The starting design was a 63-residue helical minibinder, set against the strands and adjoining loops of a MaoC-like domain-containing protein from Alphaproteobacteria.

Target sequence: MQQAIEQLFLEDFSTAQTFPGPSRNISKADVLSFAALTGDKHPLHYNDDYAKSTRFGRPIVHGLHLMALTALGATQLSRQLTASMIALLEQQASFKKPVFEDDTVRSQFEIERIEHRPGRVWGKLRIKVRLLNQRDEIVLAGQHVYAIRYRAGAKVQGNA

Starting binder sequence: DIEDLLDMDLTIEEWLDKLMDEFKANGADPSDEEDAAKINDALDVFMQEGGKAAVKEVKKLIN

The two are predicted to dock like this:
């Protein structure tokens, strides 16, 4: 389907704007797929006897799997950043609570800071990110930093 | 010399800045639509094809 999706540039953002992210149920199969993809086969993530002896009591989802679930590309906002997104520059995450098989997590994004760079074609967009579980508890808190174009001289995706 | 960038251990951000700086050093005005378009083309080449391709593209665009 050929609809022009309105493109957003650095000038279009304001601090404190919020954007929703997807909600994802994390199945056993998802955890096993992440382990296979990354090679991270630590028994904490799948071995019941091993995990039983830990403070978690059950296997937990990989922390890096949770970081991957903060991907901006999985959001509706990302469709409006096709023309302006240059790169993910940095990310940081703090893990607040364990996440278990069959938990559901959702991402939330908030524009924390816009670092305008006069005399340049791009600036930085700092986005505060959170994952919340089905009990509305924060399980991950972090930040993404993106290089985003200004409108002048940028190619417009879709109709350009 | 812009080719010196290829011998440096640069982050993505540093690459984007230094490619842009090269355009400005050669008289480009990033507030000018045509100049901004050239700069953005080179940044896209960097992100898609890497530093060697980007250096080659910058040299073409500033001549």
């Amino acid at each position: 389907m050929q609809q022009a999706i309105e493109q957003l540039f650095l000038e279009d953002f304001s601090t404190a704007q919020t954007f929703p992210g997807p909600s994802r149920n994390i199945s056993k199969a998802d955890v096993l797929s992440f382990a296979a993809l990354t090679g991270d086969k630590h028994p904490l993530h799948y071995n019941d006897d091993y995990a039983k002896s830990t403070r978690f009591g059950r296997p937990i989802v990989h922390g890096l799997h949770l970081m991957a679930l903060t991907a901006l590309g999985a959001t509706q906002l990302s469709r409006q950043l096709t023309a302006s997104m240059i790169a993910l520059l940095e990310q940081q995450a703090s893990f607040k609570k364990p996440v278990f098989e069959d938990d559901t997590v959702r991402s939330q994004f908030e524009i924390e800071r816009i670092e305008h760079r006069p005399g340049r074609v791009w600036g930085k967009l700092r986005i505060k990110v959170r994952l919340l579980n089905q009990r509305d508890e924060i399980v991950l808190a972090g930040q993404h930093v993106y290089a985003i174009r200004y409108r002048a001289g940028a190619k417009v995706q879709g109709n350009a | 010399d812009i080719e010196d960038l290829l011998d440096m251990d640069l982050t993505i951000e540093e690459w984007l800045d230094k490619l842009m700086d090269e355009f400005k050093a050669n008289g480009a005005d990033p507030s000018d639509e045509e100049d901004a378009a050239k700069i953005n083309d080179a940044l896209d080449v960097f992100m898609q094809e890497g530093g060697k391709a980007a250096v080659k593209e910058v040299k073409k665009l500033i001549n």

Binder helices 2 and 3 formed most of the interface. Their I12, L16, M20, I39 and M47 covered a hydrophobic patch made of the target's I86, A87, L89, V121 and W122. Around it, acidic binder residues met basic target residues: E13 paired with K124, D17 with R117 and R120, D21 with R120, D41 with K155, and D44 with R149.

All structures and binding effects described here were computed, not measured. Mutations always refer to the binder, and each design was built on and compared with the best so far, called the incumbent.

## Design 1: M47Y

M47Y was predicted to weaken binding. On helix 3, M47 had rested against the target's I86 and A87, whereas the tyrosine variant could not be docked with confidence. A rigid, hydroxyl-bearing ring may fit this nonpolar spot less well than a flexible methionine.

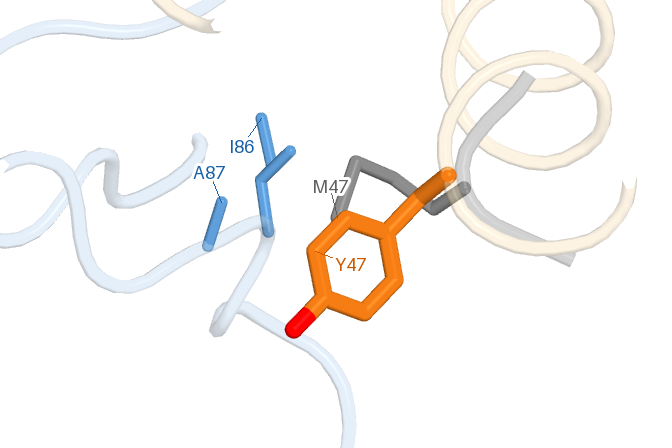
M47Y beside target I86 and A87, with the old side chain gray, the new one orange and target residues blue. Each close-up shows one of several predicted models, with close polar atoms joined by dashes; the text counts only contacts that most of the models share.

## Design 2: E33V

E33V left predicted binding about the same. E33, on helix 3, had lain against the target's A152 and G153 and hydrogen-bonded to the G153 backbone. Valine only grazed G153, so those contacts appeared dispensable. The starting design remained the incumbent.

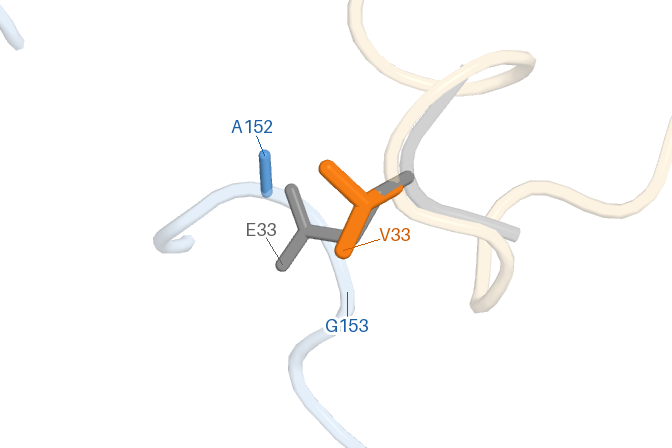
E33V with target A152 and G153.

## Design 3: L16W+N40L+L43M

L16W+N40L+L43M was expected to hurt greatly, and no reliable complex emerged. L16 had sat against the target's I86 and W122, N40 had hydrogen-bonded to R149 and the G153 backbone, and L43 had brushed the hydrophobic patch. Tryptophan might crowd the interface, and a leucine side chain cannot make asparagine's hydrogen bonds, but the individual effects could not be separated.

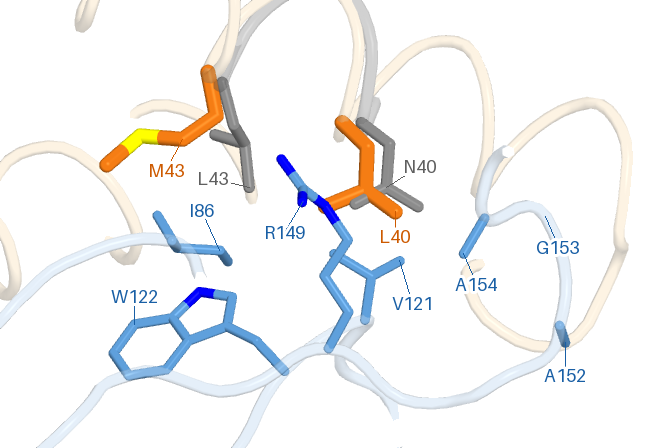
N40L and L43M laid onto the earlier design's pose, among target I86, V121, W122, R149 and G153.

## Design 4: L43H

L43H was predicted to strengthen binding and became the incumbent. Like the leucine, this helix 3 histidine only skimmed the target's I86, V121 and W122, but it also reached R149. Elsewhere, the binder's N40 gained a backbone hydrogen bond to R149, A36 settled against A152, and E13 shifted its packing from K124 to W122. D17 lost its packing on W122, and K24 its hydrogen bond to G119.

A polar ring may suit this border between hydrophobic and charged surface. Its own contacts were light, however, so the benefit may have come from the resettling around it.

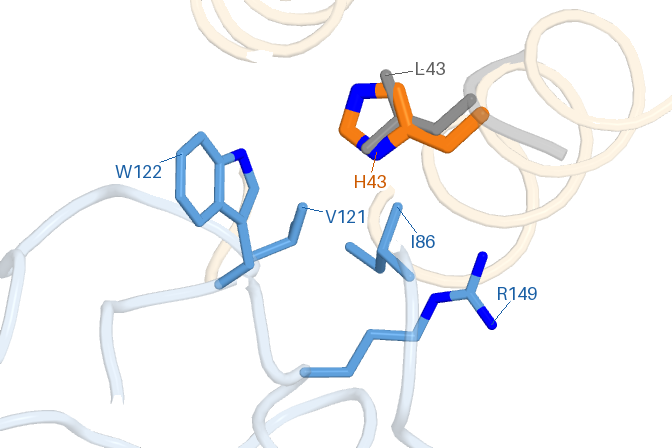
L43H with target I86, V121, W122 and R149.

## Design 5: A36W+D44Q+M47V

A36W+D44Q+M47V was far less likely to bind, by the model, which found no convincing placement for it. All three sites lay on helix 3. Tryptophan added bulk where A36 met the target's A152, glutamine removed the charge that paired with R149, and valine shortened the side chain facing I86 and A87. Any of these could have contributed.

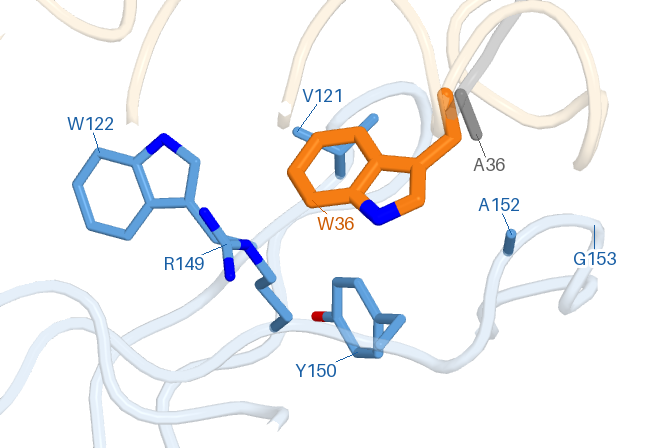
A36W laid onto the earlier design's pose, near target V121, W122, R149, A152 and G153.

## Design 6: M20D+S31D+D44Q

M20D+S31D+D44Q was inferior by the score. On helix 2, M20 had packed against the target's R120 and V121. Aspartate kept the R120 contact and exchanged the V121 packing for a hydrogen bond to its backbone. Loop residue 31 stayed peripheral.

Q44 merely brushed R149, where D44 had formed a salt bridge, and the binder's N40 lost its backbone hydrogen bond to the same arginine. New contacts, including an E13 salt bridge to R117, did not compensate. The looser hold on R149 was a plausible cause, though not an isolated one.

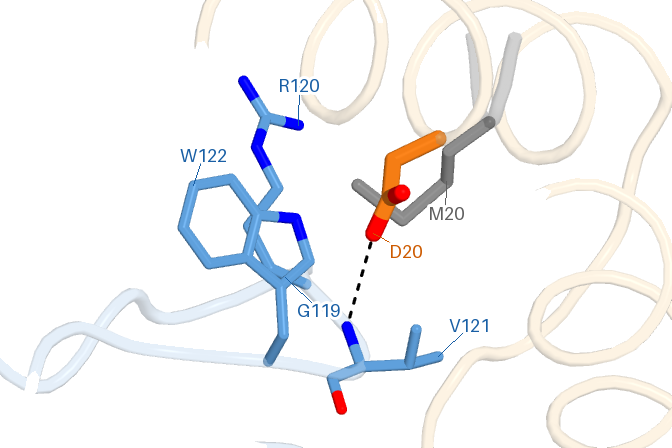
M20D beside target G119, R120, V121 and W122.

## Design 7: D21Y

D21Y was expected to be a weaker binder. D21, on helix 2, had formed a salt bridge with the target's R120, while tyrosine found no lasting partner. With nothing else mutated, the result suggested that this charge pair mattered.

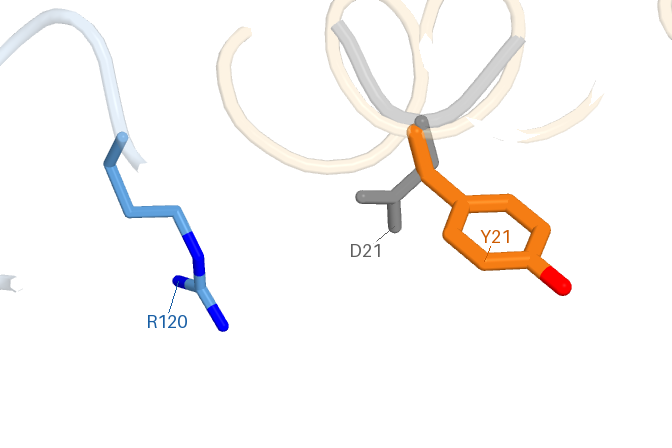
D21Y and target R120.

## Design 8: D29S

By the model, D29S was less likely to bind. Neither residue at this loop position held a steady contact with the target, so the contacts did not explain the loss. Aspartate might have helped shape the loop or added long-range attraction to the basic site.

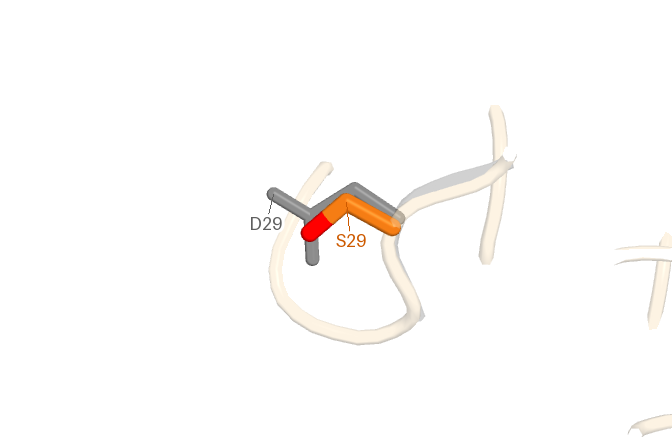
D29S, with no target residue close enough to be drawn.

## Design 9: L16I+P30L+D44Q

L16I+P30L+D44Q was predicted to weaken binding severely, leaving no trustworthy pose. Isoleucine changed the shape of the side chain facing the target's I86 and W122. Leucine replaced a rigid loop proline that had lain against G119 and R120, and glutamine again removed the charge opposite R149. The loss could not be assigned to any one mutation.

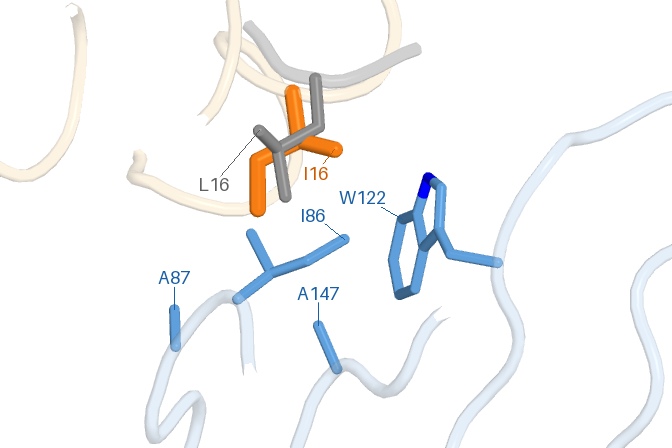
L16I among target I86, A87, W122 and A147.

## Design 10: L16K+A36L+I39T

L16K+A36L+I39T was far inferior by the score, and its position on the target was uncertain. Lysine put a charge where L16 had met I86 and W122, threonine made the contact with V121 smaller and more polar, and leucine enlarged the residue facing A152. Together they probably disrupted the nonpolar fit.

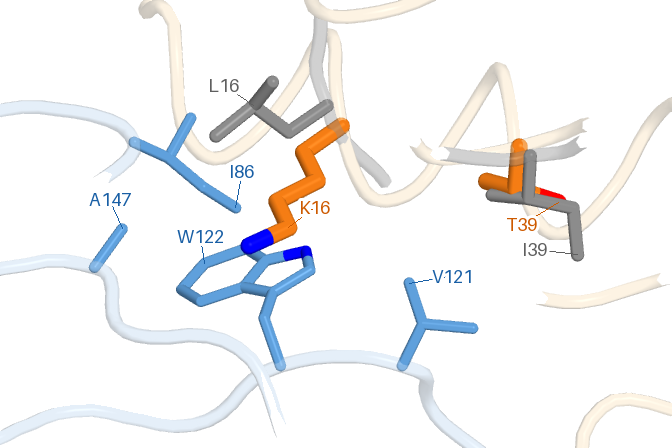
L16K and I39T laid onto the earlier design's pose, with target I86, V121, W122 and A147.

## Design 11: E33H

E33H was expected neither to help nor to hurt. In the incumbent, E33 lay against the target's A152. Histidine instead packed against G153 and hydrogen-bonded to its backbone, while the binder's K24 regained its bond to G119. As with valine, altered contacts at this edge mattered little, and the mutation was not kept.

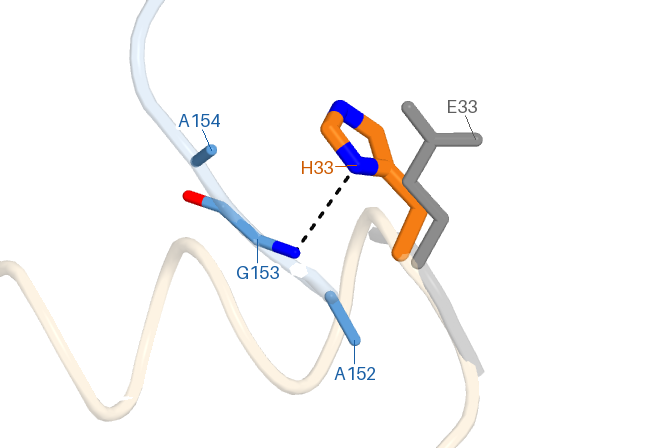
E33H near target A152, G153 and A154.

## Design 12: M20E

M20E was expected to be a stronger binder, and it joined L43H in the incumbent. Glutamate preserved methionine's packing against the target's R120 and V121, while adding a salt bridge to R120 and a hydrogen bond to the V121 backbone. Nearby, the binder's D17 gained packing and a backbone hydrogen bond with R120, and K24 bonded to the G119 backbone.

The aspartate in design 6 had shown neither the V121 packing nor the salt bridge. Glutamate's extra methylene probably supplied the reach for both, although the other mutations in that design clouded the comparison.

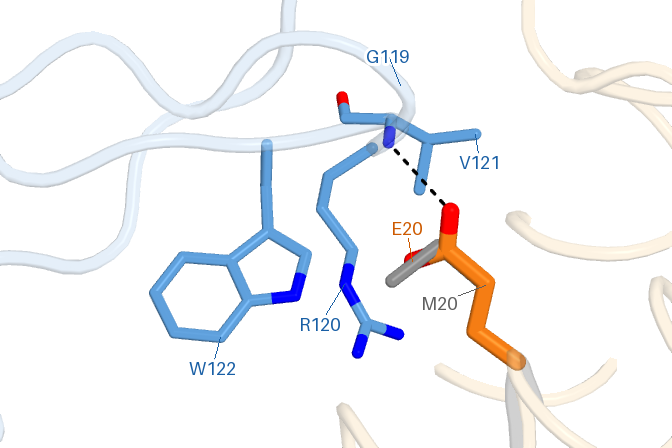
M20E beside target G119, R120, V121 and W122.

## Design 13: E13W

E13W was predicted to weaken binding sharply. On helix 2, E13 had packed against the target's W122 and formed a salt bridge with K124, despite lying near the like-charged E90. Tryptophan gave up both interactions and leaned on L89. The binder's I12 also lost L89, and M47 lost A87, suggesting that the large ring disturbed the seating of both helices.

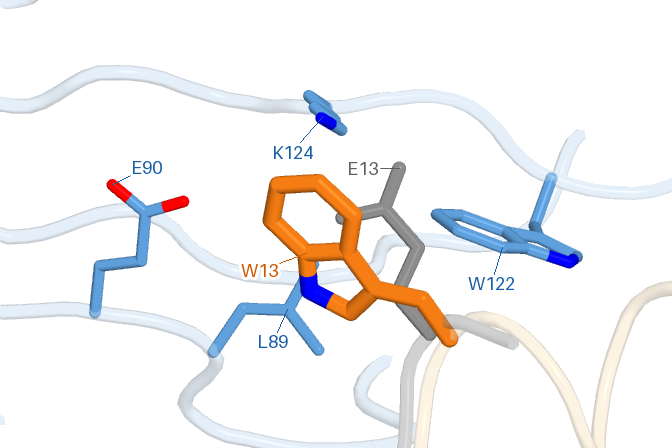
E13W among target L89, E90, W122 and K124.

## Design 14: A28F

Predicted binding was essentially unchanged by A28F. Neither alanine nor phenylalanine engaged the target steadily from this loop position. The binder's N40 gained a hydrogen bond to the G153 backbone, but without evident benefit, and the incumbent stood.

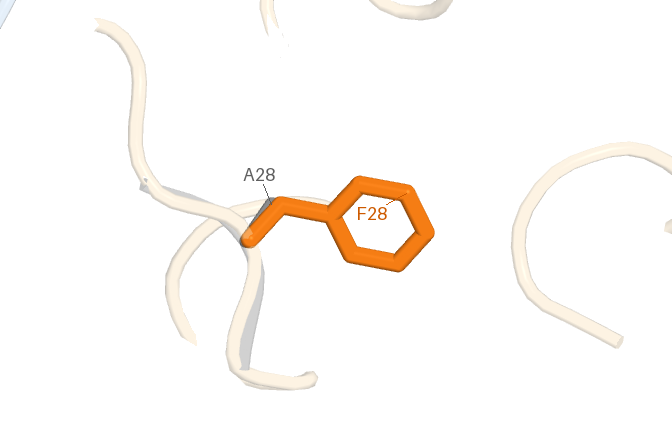
A28F, with no target residue near enough to be shown.

## Design 15: S31E+D41K+L61A

S31E+D41K+L61A was expected to hurt. None of the original residues held a steady target contact in the incumbent, and of the replacements only E31 grazed the target, at G119. The contacts therefore gave no clear explanation. Lysine might be unwelcome where D41 had paired with the target's K155 in the starting design, or trimming L61 on helix 4 might have loosened the binder's fold.

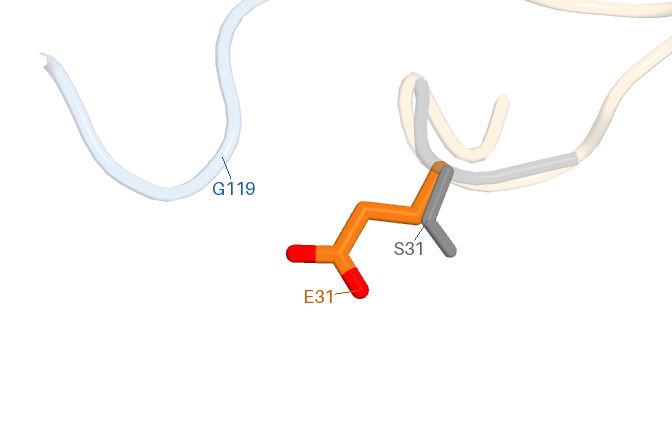
S31E and target G119.

## Design 16: M8Q+K24I+E33G

M8Q+K24I+E33G was superior by the score, and all three mutations were carried forward. K24, on helix 2, had hydrogen-bonded to the target's G119 backbone but also held a positive charge near R120. Isoleucine removed both the bond and the like charge, touching those residues only lightly. Loop residue 8 had no steady target contact before or after, residue 33 remained marginal, and the binder's D17 lost its packing on R120.

Relief of repulsion was a reasonable explanation, but K24I was never tested alone.

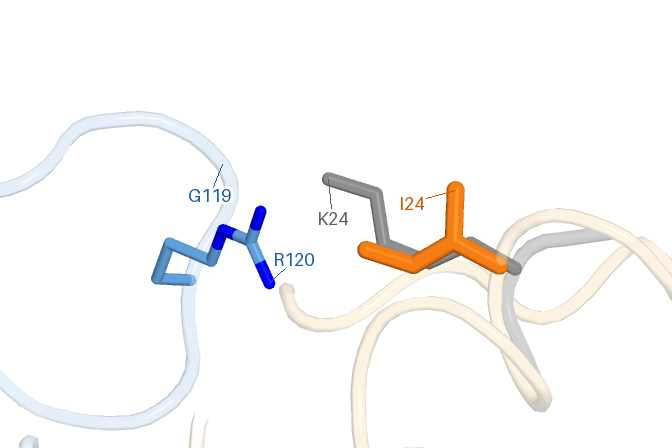
K24I beside target G119 and R120.

## Design 17: E13N

E13N was inferior to the incumbent by the score. Asparagine kept glutamate's contact with the target's L89 but lost the W122 packing and the K124 salt bridge. Both this small residue and the bulky tryptophan had forfeited the same interactions, suggesting that glutamate's reach and charge outweighed any repulsion from E90.

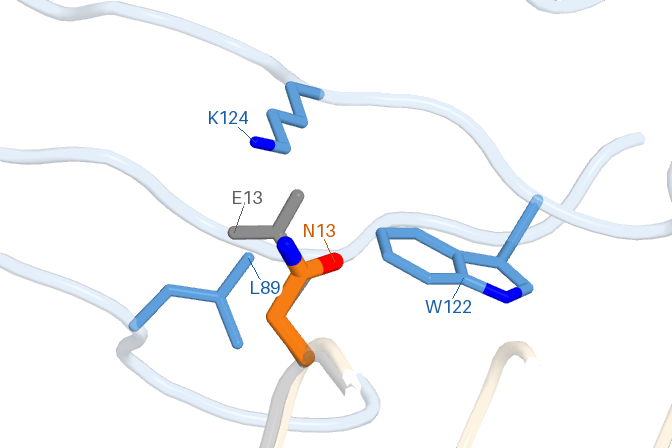
E13N with target L89, W122 and K124.

## The final design

The best design overall was design 16, carrying M8Q+M20E+K24I+E33G+L43H. It was far more likely to bind than the starting design, by the model, and its interface was predicted with confidence.

Final binder sequence: DIEDLLDQDLTIEEWLDKLEDEFIANGADPSDGEDAAKINDAHDVFMQEGGKAAVKEVKKLIN

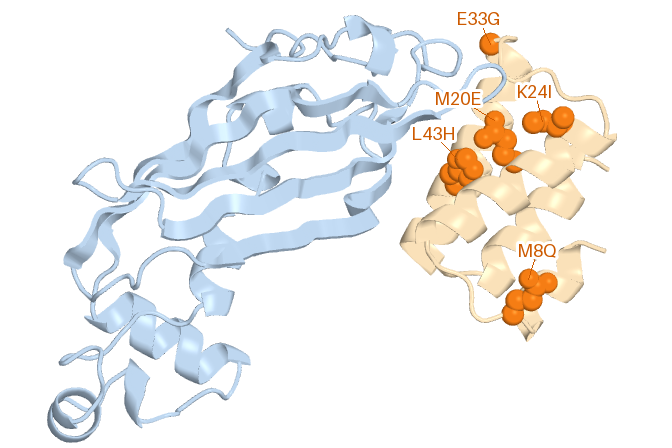
The whole final complex, with the target pale blue, the binder pale orange and side chains that differ from the start as orange spheres.

## What the target wanted

The predictions favored a nonpolar center bordered by acidic side chains. The center placed binder I12 on target L89, L16 on I86 and W122, I39 on V121, and M47 on I86 and A87. Binder P30 and A36 rested against the target's loops, and histidine was preferred to leucine at position 43, beside R149.

At the border, the clearest preferences were for binder glutamate at 13, reaching target K124, and for glutamate at 20 and aspartate at 21, both engaging R120. Binder D17 paired with R117, D41 with K155 and D44 with R149, while N40 hydrogen-bonded to R149 and G153. Position 33 tolerated varied side chains, and position 28 accepted an aromatic ring.

The predictions argued against aromatic replacements at binder positions 13, 21 and 47, asparagine at 13, and serine in place of D29, even though that residue had no steady target contact. Replacing L16, enlarging A36, neutralizing D44 and keeping a positive charge near the target's R120 also appeared unfavorable, though that evidence came only from combined mutations.